The target was a peptidyl-prolyl cis-trans isomerase from Pseudomonadota: MRRRSLLLLLALLAPLAASAQDRVQQFTIIDDRVGDGFVALEGMHAAVTYTGWVYDADAPDHKGRQFDASMDPDNPFVFRIGTRRVIRGWNMGLPGMRIGGKRTLLLPPEDAYGAEGAPPMIPPYASLIFEIELHGLEQR

The starting binder was a nanobody, numbered here sequentially along its chain: QVQLQESGGGLVQPGGSLRLSCAASGDVDSIIVMGWYRQSPGKQRELVATIRFGDNKYHVYSVKGRFTISRENAKNAWYLQMNSLKPEDTGVYYCHALDYDRENSWGQGTQVTVSS

Co-folded model of the target and the binder:
């Protein structure tokens, strides 16, 4: 009587490296500090300092490569809230800030540079983290 | 929709200078990234220089110190000043824009030829 060979199928599951490139799933505002001053509204010119990183799930605080900074409060970056000359996430993230406040913004690619990125510093489909501090507001 | 038109290309001797211009028309108030790319014969199109919002400029290593990107928002234009030109800078130069809706626009290109 011949042995039935039980073929043990050892499926070597190579981990499908979840190419869940960890990304920001949705636009997120974190108020690191709520300011005492006037509130930022659409149409105002906001004077800010900021730092920007590419999101990296494996990095401390998910802050990967720093791609930008403007940190001199005596020479801040000024933009009109609602301008189409900045990325969407800034127009979404600045309203409701008060002067003296600080926010962390988590941006999915659709609220940043999207599929193309901004090579070489910002890769295709990159999520971004910004820390933004509001120093001043002017109405036009 | 943004339309782009390059100008300023031409033939120049090694060590010479050229200034490329990119004029934007259409929905120009939506541009968030401005750029210059080039394509040398037999090679893929490569980045040369960019400006992001916040006046953040980048130049690739091979042109750093020789080329300067700049912009003139009042004219909806950006430029590439090219100094100390080398034969390896020969190629078709394209201006590029990324807009607020993350749509890309390209010019038709301008030829730059660096030869004796």
């Amino acid at each position: 009587m011949r042995r039935r060979s039980l073929l043990l199928l050892l499926a070597l599951l190579a981990p499908l490296a979840a190419s869940a490139q960890d990304r920001v799933q949705q636009f997120t505002i974190i108020d690191d500090r709520v300011g005492d001053g006037f509130v930022a509204l659409e149409g105002m010119h906001a004077a800010v300092t900021y730092t920007g990183w590419v999101y990296d799930a494996d990095a401390p605080d998910h802050k990967g490569r720093q791609f930008d900074a403007s940190m001199d409060p005596d020479n801040p970056f000024v933009f009109r809230i609602g301008t189409r000359r900045v990325i969407r996430g800034w127009n979404m993230g600045l309203p409701g800030m008060r002067i003296g406040g600080k926010r962390t913004l988590l941006l999915p690619p659709e609220d940043a540079y999207g599929a193309e990125g901004a090579p070489p510093m910002i890769p295709p489909y990159a999520s971004l983290i910004f820390e933004i501090e509001l120093h001043g507001l002017e109405q036009r | 929709q943004v339309q782009l038109q390059e100008s300023g290309g031409g033939l120049v001797q090694p060590g010479g200078s050229l200034r490329l211009s990119c004029a934007a028309s259409g929905d120009v108030d939506s541009i968030i990234v401005m750029g210059w790319y080039r394509q040398s014969p037999g090679k893929q199109r490569e980045l040369v220089a960019t400006i992001r919002f916040g006046d953040n400029k980048y130049h690739v290593y091979s042109v750093k110190g020789r080329f300067t990107i700049s912009r003139e928002n009042a004219k909806n234009a950006w430029y590439l000043q090219m100094n100390s030109l080398k034969p390896e800078d020969t190629g078709v130069y394209y201006c590029h824009a990324l807009d607020y809706d993350r749509e890309n626009s390209w010019g038709q290109g301008t030829q730059v030829t660096v030869s004796s």

All structures and binding outcomes described here were computational predictions, and none was measured.

The first candidate changed Y to S at position 100, in the binder's CDR3 loop. The tyrosine had lain against target R84, V86 and R88 and hydrogen-bonded to N91. Predicted binding was much weaker. Serine only grazed R84 and V86, and binder S30 lost its hydrogen bond to target R84, although binder D27 gained a salt bridge there. The small side chain probably could not cover the surface that the ring had occupied.

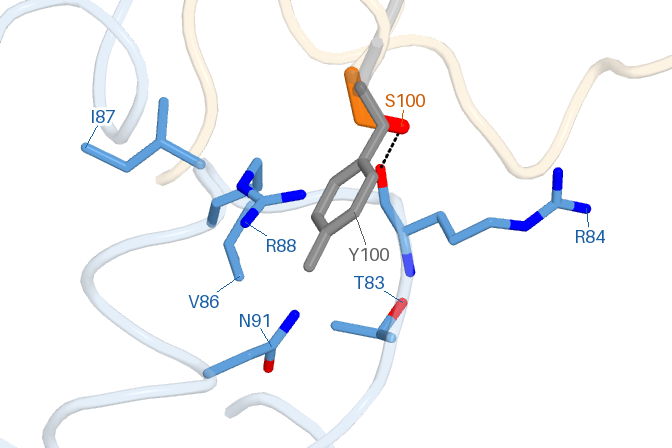
Y to S at position 100, with the old side chain gray, the new one orange, and target residues including R84, V86, R88 and N91 blue. Here and below, any dashes link polar atoms that lie close in one sampled model; some don't hold up in repeat predictions, and the text doesn't count them.

The next candidate, also made from the starting design, changed R to L at position 102 in CDR3. The arginine had touched target E110, Y113 and G114 and hydrogen-bonded to the E110 backbone, while lying close to the positive R88. This candidate ranked higher and became the best design so far. Leucine kept contact with E110 and Y113, and binder D27 formed a salt bridge with target R84. Relief of the repulsion between the arginines plausibly outweighed the lost hydrogen bond.

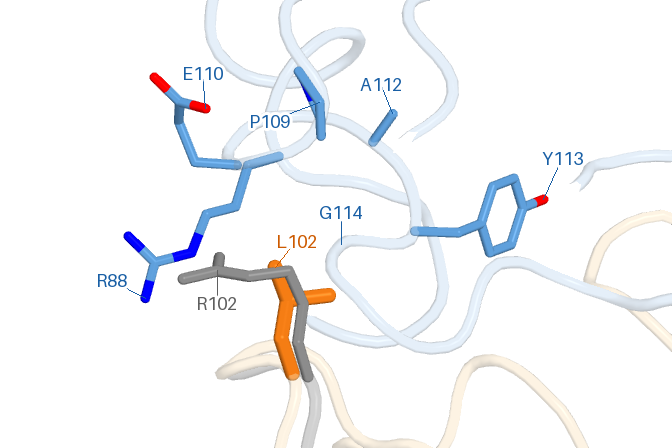
R to L at position 102, beside target R88, E110, Y113 and G114.

Three CDR3 edits were then combined: Y to T at position 100, D to S at position 101 and N to L at position 104. Binder Y100 had contacted target R84, V86, R88 and N91, D101 had formed salt bridges with both arginines, and N104 had touched target E116. The result was a large predicted loss. Threonine reached only R84 and serine had no lasting partner, while leucine still met E116. Losing both the ring and the negative charge was a likely cause, though their effects could not be separated.

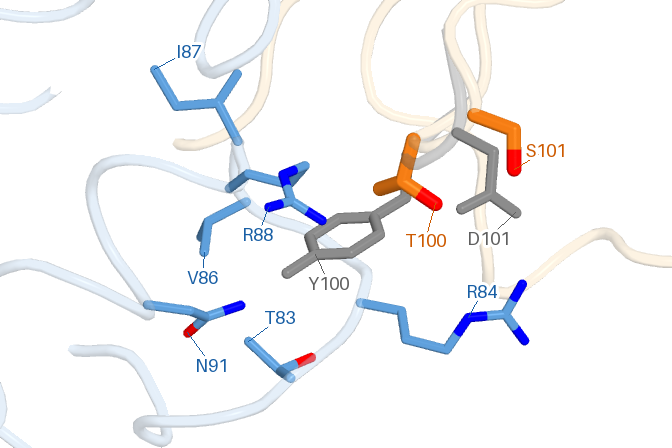
Y to T at position 100 and D to S at position 101, near target R84, V86 and R88.

The edit of Y to S at position 100 was repeated with binder L102 in place, again removing the ring that met target R84, V86, R88 and N91. It was expected to reduce affinity sharply. Serine touched R84 and hydrogen-bonded to its backbone, but binder D101 lost its salt bridge to that residue. The new bond apparently did not make up for the missing contacts.

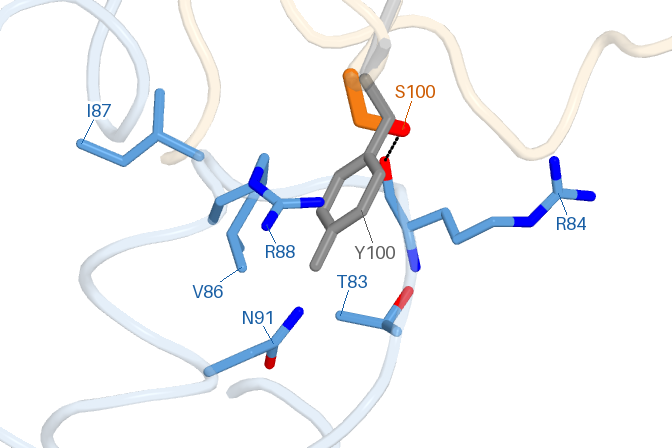
Y to S at position 100, among target R84, V86, R88 and N91.

Another candidate changed V to L at position 33 in CDR1, Y to N at position 58 in CDR2 and L to I at position 102 in CDR3. The valine had touched target Y113, the tyrosine P120, and the leucine E110 and Y113. It ranked far lower than the best design so far. The binder could not be placed reliably on the target, so neither new contacts nor a responsible edit could be identified.

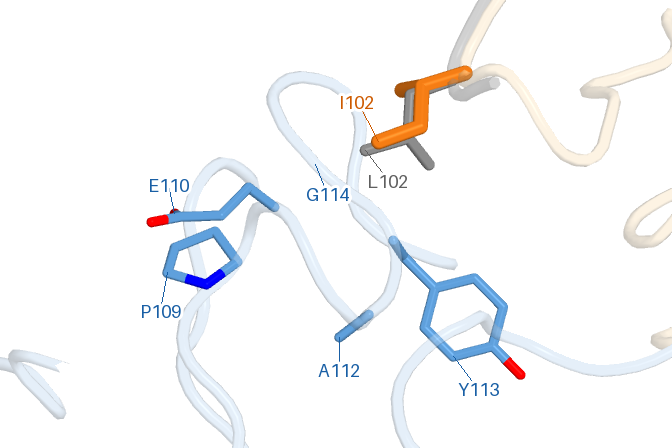
L to I at position 102, with target E110, Y113 and G114.

A change of L to F at position 98 enlarged a CDR3 residue that had rested against target Y113. Predicted binding was essentially unchanged, and the edit was not kept. Phenylalanine reached E116 as well as Y113, but binder R52 lost contact with target A118 and I122, and binder F53 with Y113. The gain and losses may have cancelled.

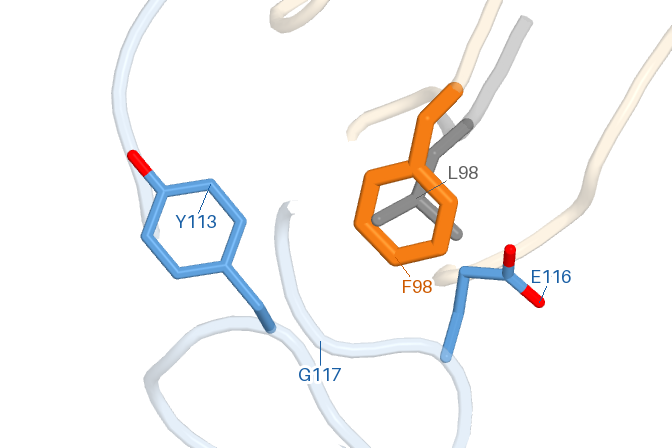
L to F at position 98, beside target Y113, E116 and G117.

Next came Y to I at position 58, where the CDR2 tyrosine had leaned on target P120. This edit was predicted to weaken binding. Isoleucine made no consistent contact, binder F53 shifted from target F77 and V86 toward R85, and binder D55 approached the like-charged target D68. Aromatic rings often stack well against proline, and losing that support may have unsettled the loop.

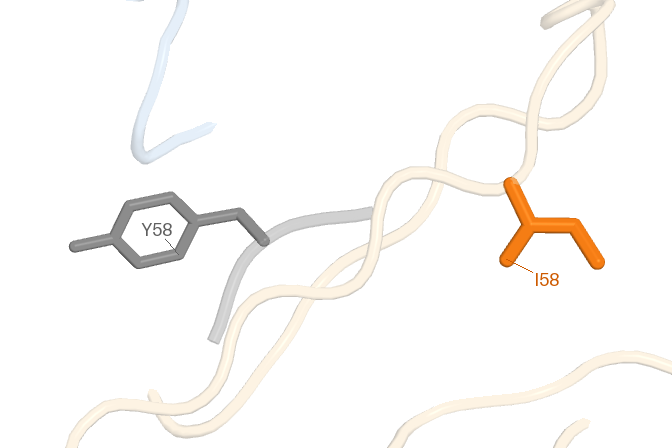
Y to I at position 58, with the old binder laid onto the new pose and no target residue near enough to draw.

The following candidate combined S to F at position 30 in CDR1 with D to S at position 101 and N to D at position 104 in CDR3. The serine had touched target R84, the aspartate had paired with R84 and R88, and the asparagine had met E116. Predicted binding was far weaker, and no dependable complex emerged. Lost salt bridges or a new negative charge near E116 might have contributed, but no contacts could confirm this.

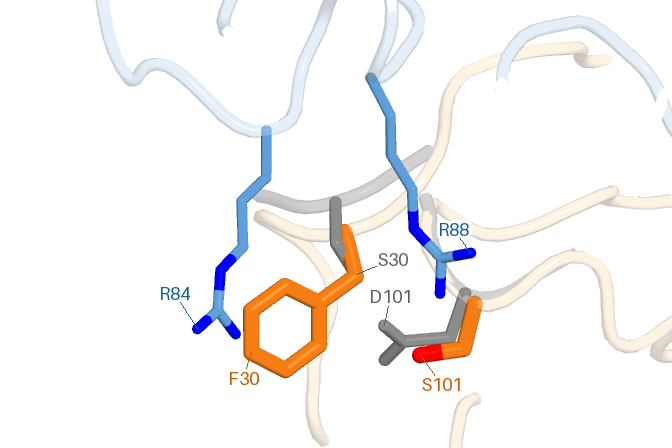
S to F at position 30 and D to S at position 101, with target R84 and R88.

One edit was then made in each CDR: I to A at position 32, F to K at position 53 and Y to I at position 100. The isoleucine had contacted target R85, V86 and Y113; the phenylalanine had nestled among F77, V86, I87, W90 and Y113; and the tyrosine had met R84, V86, R88 and N91. A large predicted loss followed, with the binder's placement left uncertain. Removing nonpolar bulk and introducing a charge at a hydrophobic pocket were both plausible causes.

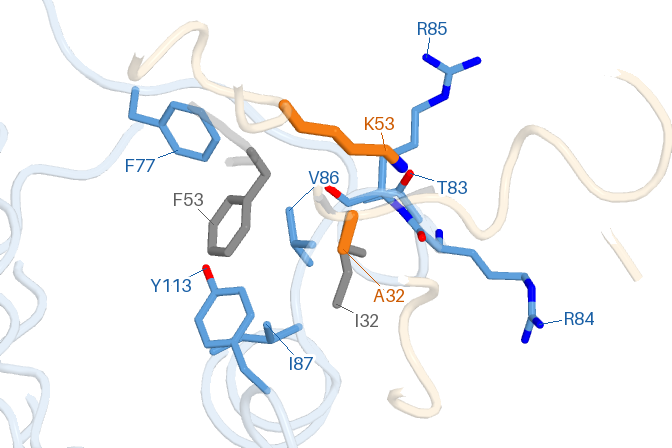
F to K at position 53 and I to A at position 32, laid onto the earlier pose near target F77, V86, I87 and Y113.

A further candidate changed G to D at position 54 and Y to H at position 58 in CDR2, along with Y to R at position 100. The glycine had only brushed target F77, while the tyrosines had engaged P120 and the patch around R84 and R88, respectively. It ranked much lower and gave no trustworthy arrangement of the two proteins. An arginine facing target arginines may have been unfavorable, but that edit was not tested alone.

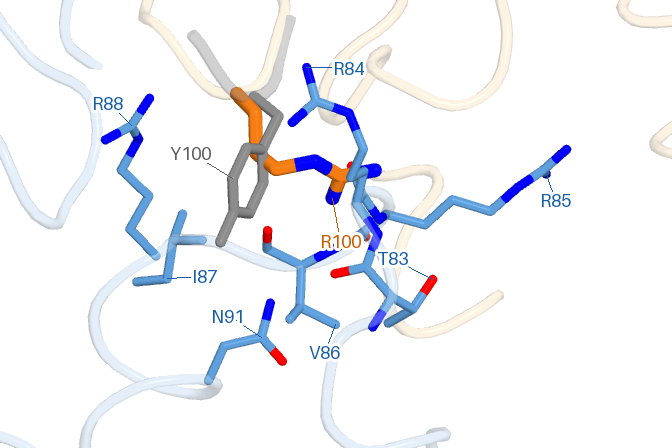
Y to R at position 100, laid onto the earlier pose near target R84, V86, R88 and N91.

The same glycine, with its faint contact to target F77, was next edited alone, from G to T at position 54. The edit was expected to enhance affinity and joined L102 in the best design so far. Threonine touched target Y50 and hydrogen-bonded to D68, against which binder N56 also settled. Its small side chain, part nonpolar and part hydroxyl, seemed to suit a space bordered by a ring and a carboxylate.

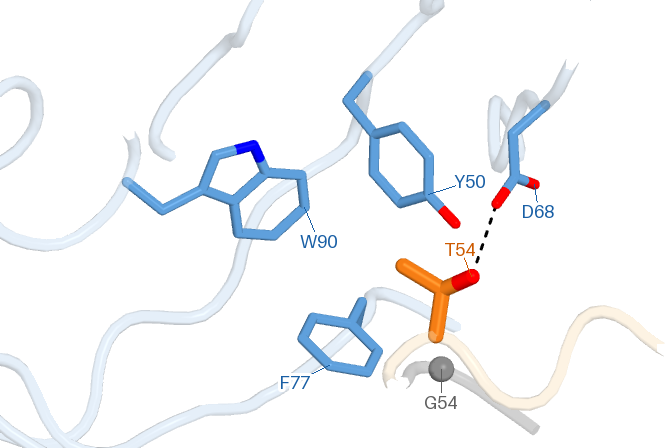
G to T at position 54, among target Y50, D68, F77 and W90.

Nearby in CDR2, N to I at position 56 replaced a residue that had touched and hydrogen-bonded to target D68. Predicted binding was weaker. Isoleucine stayed against D68 without the hydrogen bond, and binder R52 lost its salt bridge to the same aspartate. The carboxylate was probably left short of polar partners.

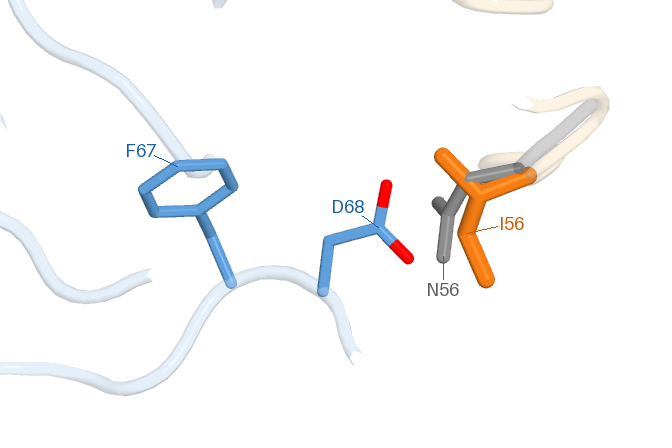
N to I at position 56, beside target F67 and D68.

In CDR1, I to D at position 31 altered a residue that had only skimmed target R84 and R85. The candidate ranked far lower. Its binding geometry was unresolved, so contacts offered no explanation. Although an acid near arginines might have seemed attractive, the isoleucine may have helped to shape the binder's own loop.

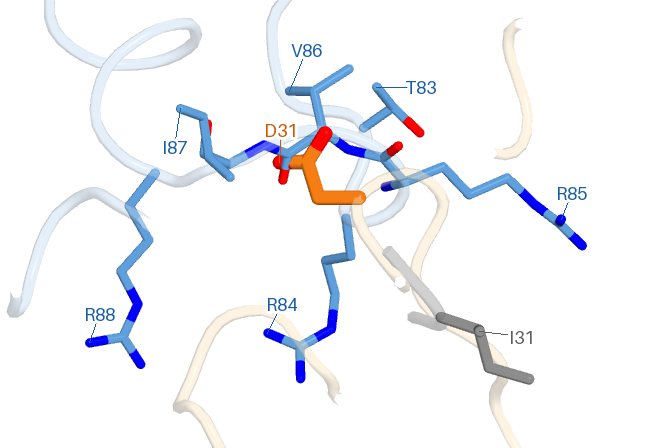
I to D at position 31, laid onto the earlier pose near target R84 and R85.

The next candidate carried N to R at position 56, Y to S at position 100 and E to R at position 103. The asparagine had bonded to target D68, the tyrosine had met R84, V86, R88 and N91, and the CDR3 glutamate had lacked a regular target partner. It ranked about level with the best design so far and was not adopted. Binder R56 formed a salt bridge with target D68 and a hydrogen bond to the A69 backbone. Binder S100 bonded to the target R84 backbone, while R103 remained unengaged. Because serine alone at position 100 had twice caused large predicted losses, something apparently compensated here, possibly R56 or the T54 already present.

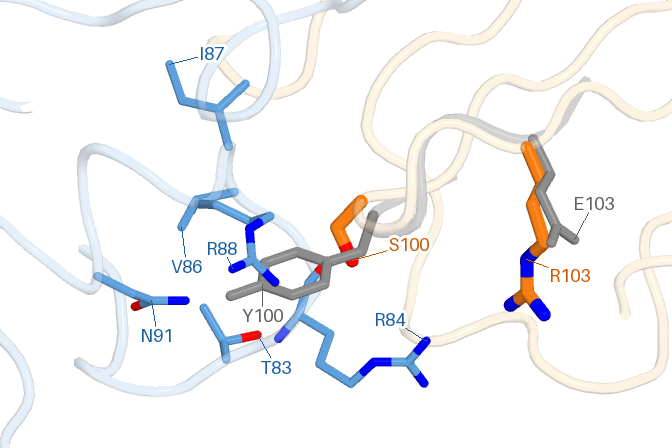
Y to S at position 100 and E to R at position 103, with target R84, V86, R88 and N91.

Another combination changed R to L at position 52 in CDR2, N to R at position 56 and N to G at position 104. Binder R52 had formed a salt bridge with target D68, bonded to the F67 backbone and touched Y113, A118 and I122. The asparagines had contacted target D68 and E116, respectively. Together the edits were predicted to strengthen binding, and all three were carried forward. Leucine lay against F67, the new arginine rested on D68 without a salt bridge, and glycine scarcely reached E116. Binder V33 gained contact with target A118, and framework residue L47 with target P119 and P120. A closer fit against this proline-rich loop may have outweighed the lost polar bonds, but no single edit could be credited.

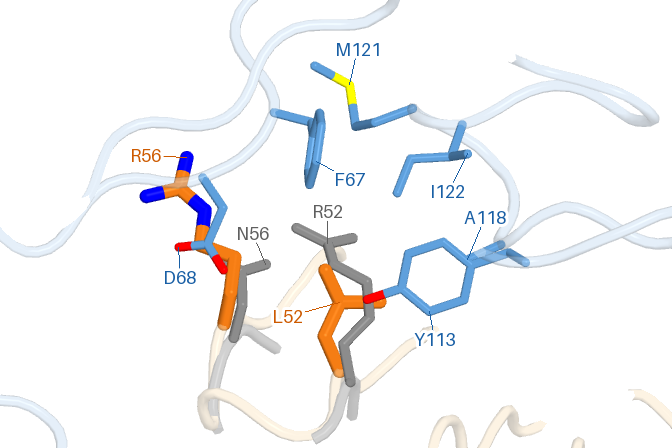
R to L at position 52 and N to R at position 56, near target F67, D68, Y113 and A118.

A change of F to W at position 53 enlarged the CDR2 ring that sat among target F77, R85, V86, I87, W90 and Y113. Predicted affinity stayed about the same, and phenylalanine was retained. Tryptophan preserved those contacts and added a hydrogen bond to Y113. The pocket seemed to accept either ring, with the new bond perhaps only repaying the cost of burying a polar group.

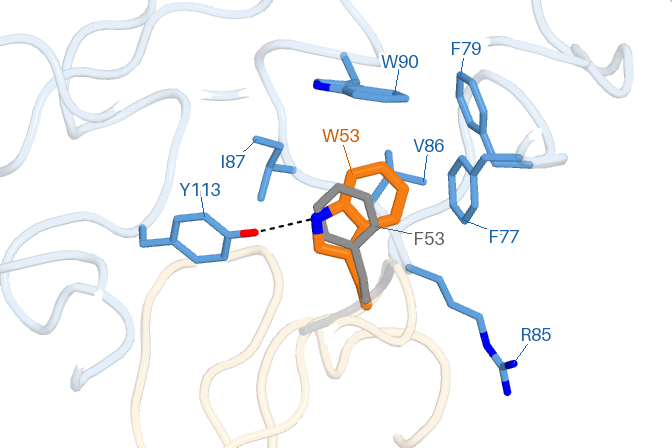
F to W at position 53, among target F77, V86, I87, W90 and Y113.

The edit of L to I at position 52 reshaped the side chain lying against target F67. There was no appreciable predicted gain or loss, so leucine stayed. Isoleucine also contacted F67, suggesting that the exact branching mattered little.

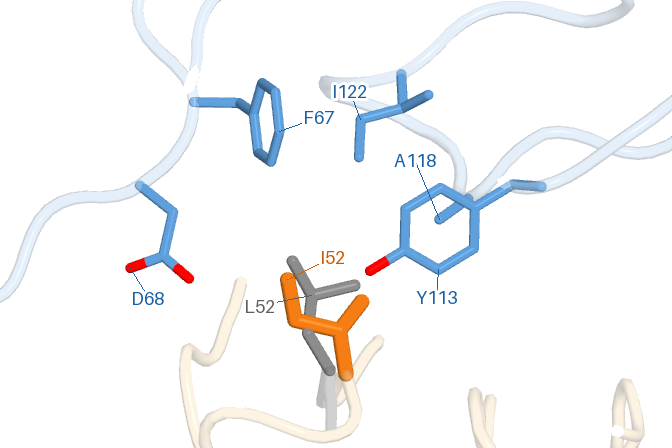
L to I at position 52, with target F67, D68 and Y113.

The best design overall ranked far higher than the start. It carried R to L at position 52, G to T at position 54, N to R at position 56, R to L at position 102 and N to G at position 104.

Its sequence was: QVQLQESGGGLVQPGGSLRLSCAASGDVDSIIVMGWYRQSPGKQRELVATILFTDRKYHVYSVKGRFTISRENAKNAWYLQMNSLKPEDTGVYYCHALDYDLEGSWGQGTQVTVSS

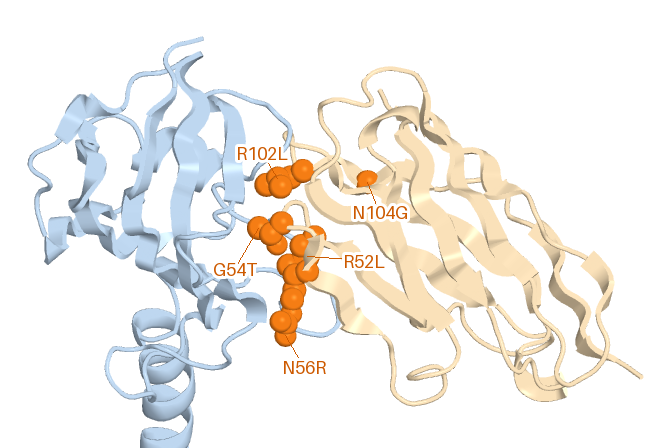
The whole final complex, with the target pale blue, the binder pale orange and side chains that differ from the start as orange spheres.

Against this target, the predictions favored an aromatic residue, F or W, at binder position 53, filling the pocket lined by target F77, I87, W90 and Y113. Nonpolar binder residues at positions 32, 33, 98 and 102 surrounded Y113, while binder L47 and Y58 met the loop around target P120. The target's basic R84, R85 and R88 were matched by binder D27, D29 and D101, with Y100 lying across the same patch. Near target D68, the predictions favored threonine at position 54 and a polar residue, N or R, at position 56. With binder R56 and G104 present, L and I served similarly at position 52.

The predictions disfavored arginine at position 102 beside target R88, as well as isoleucine in place of the polar residue at position 56 or the ring at position 58. Aspartate at position 31 brought a large predicted loss despite the nearby arginines, and shrinking binder Y100 was tolerated in only one combination of edits.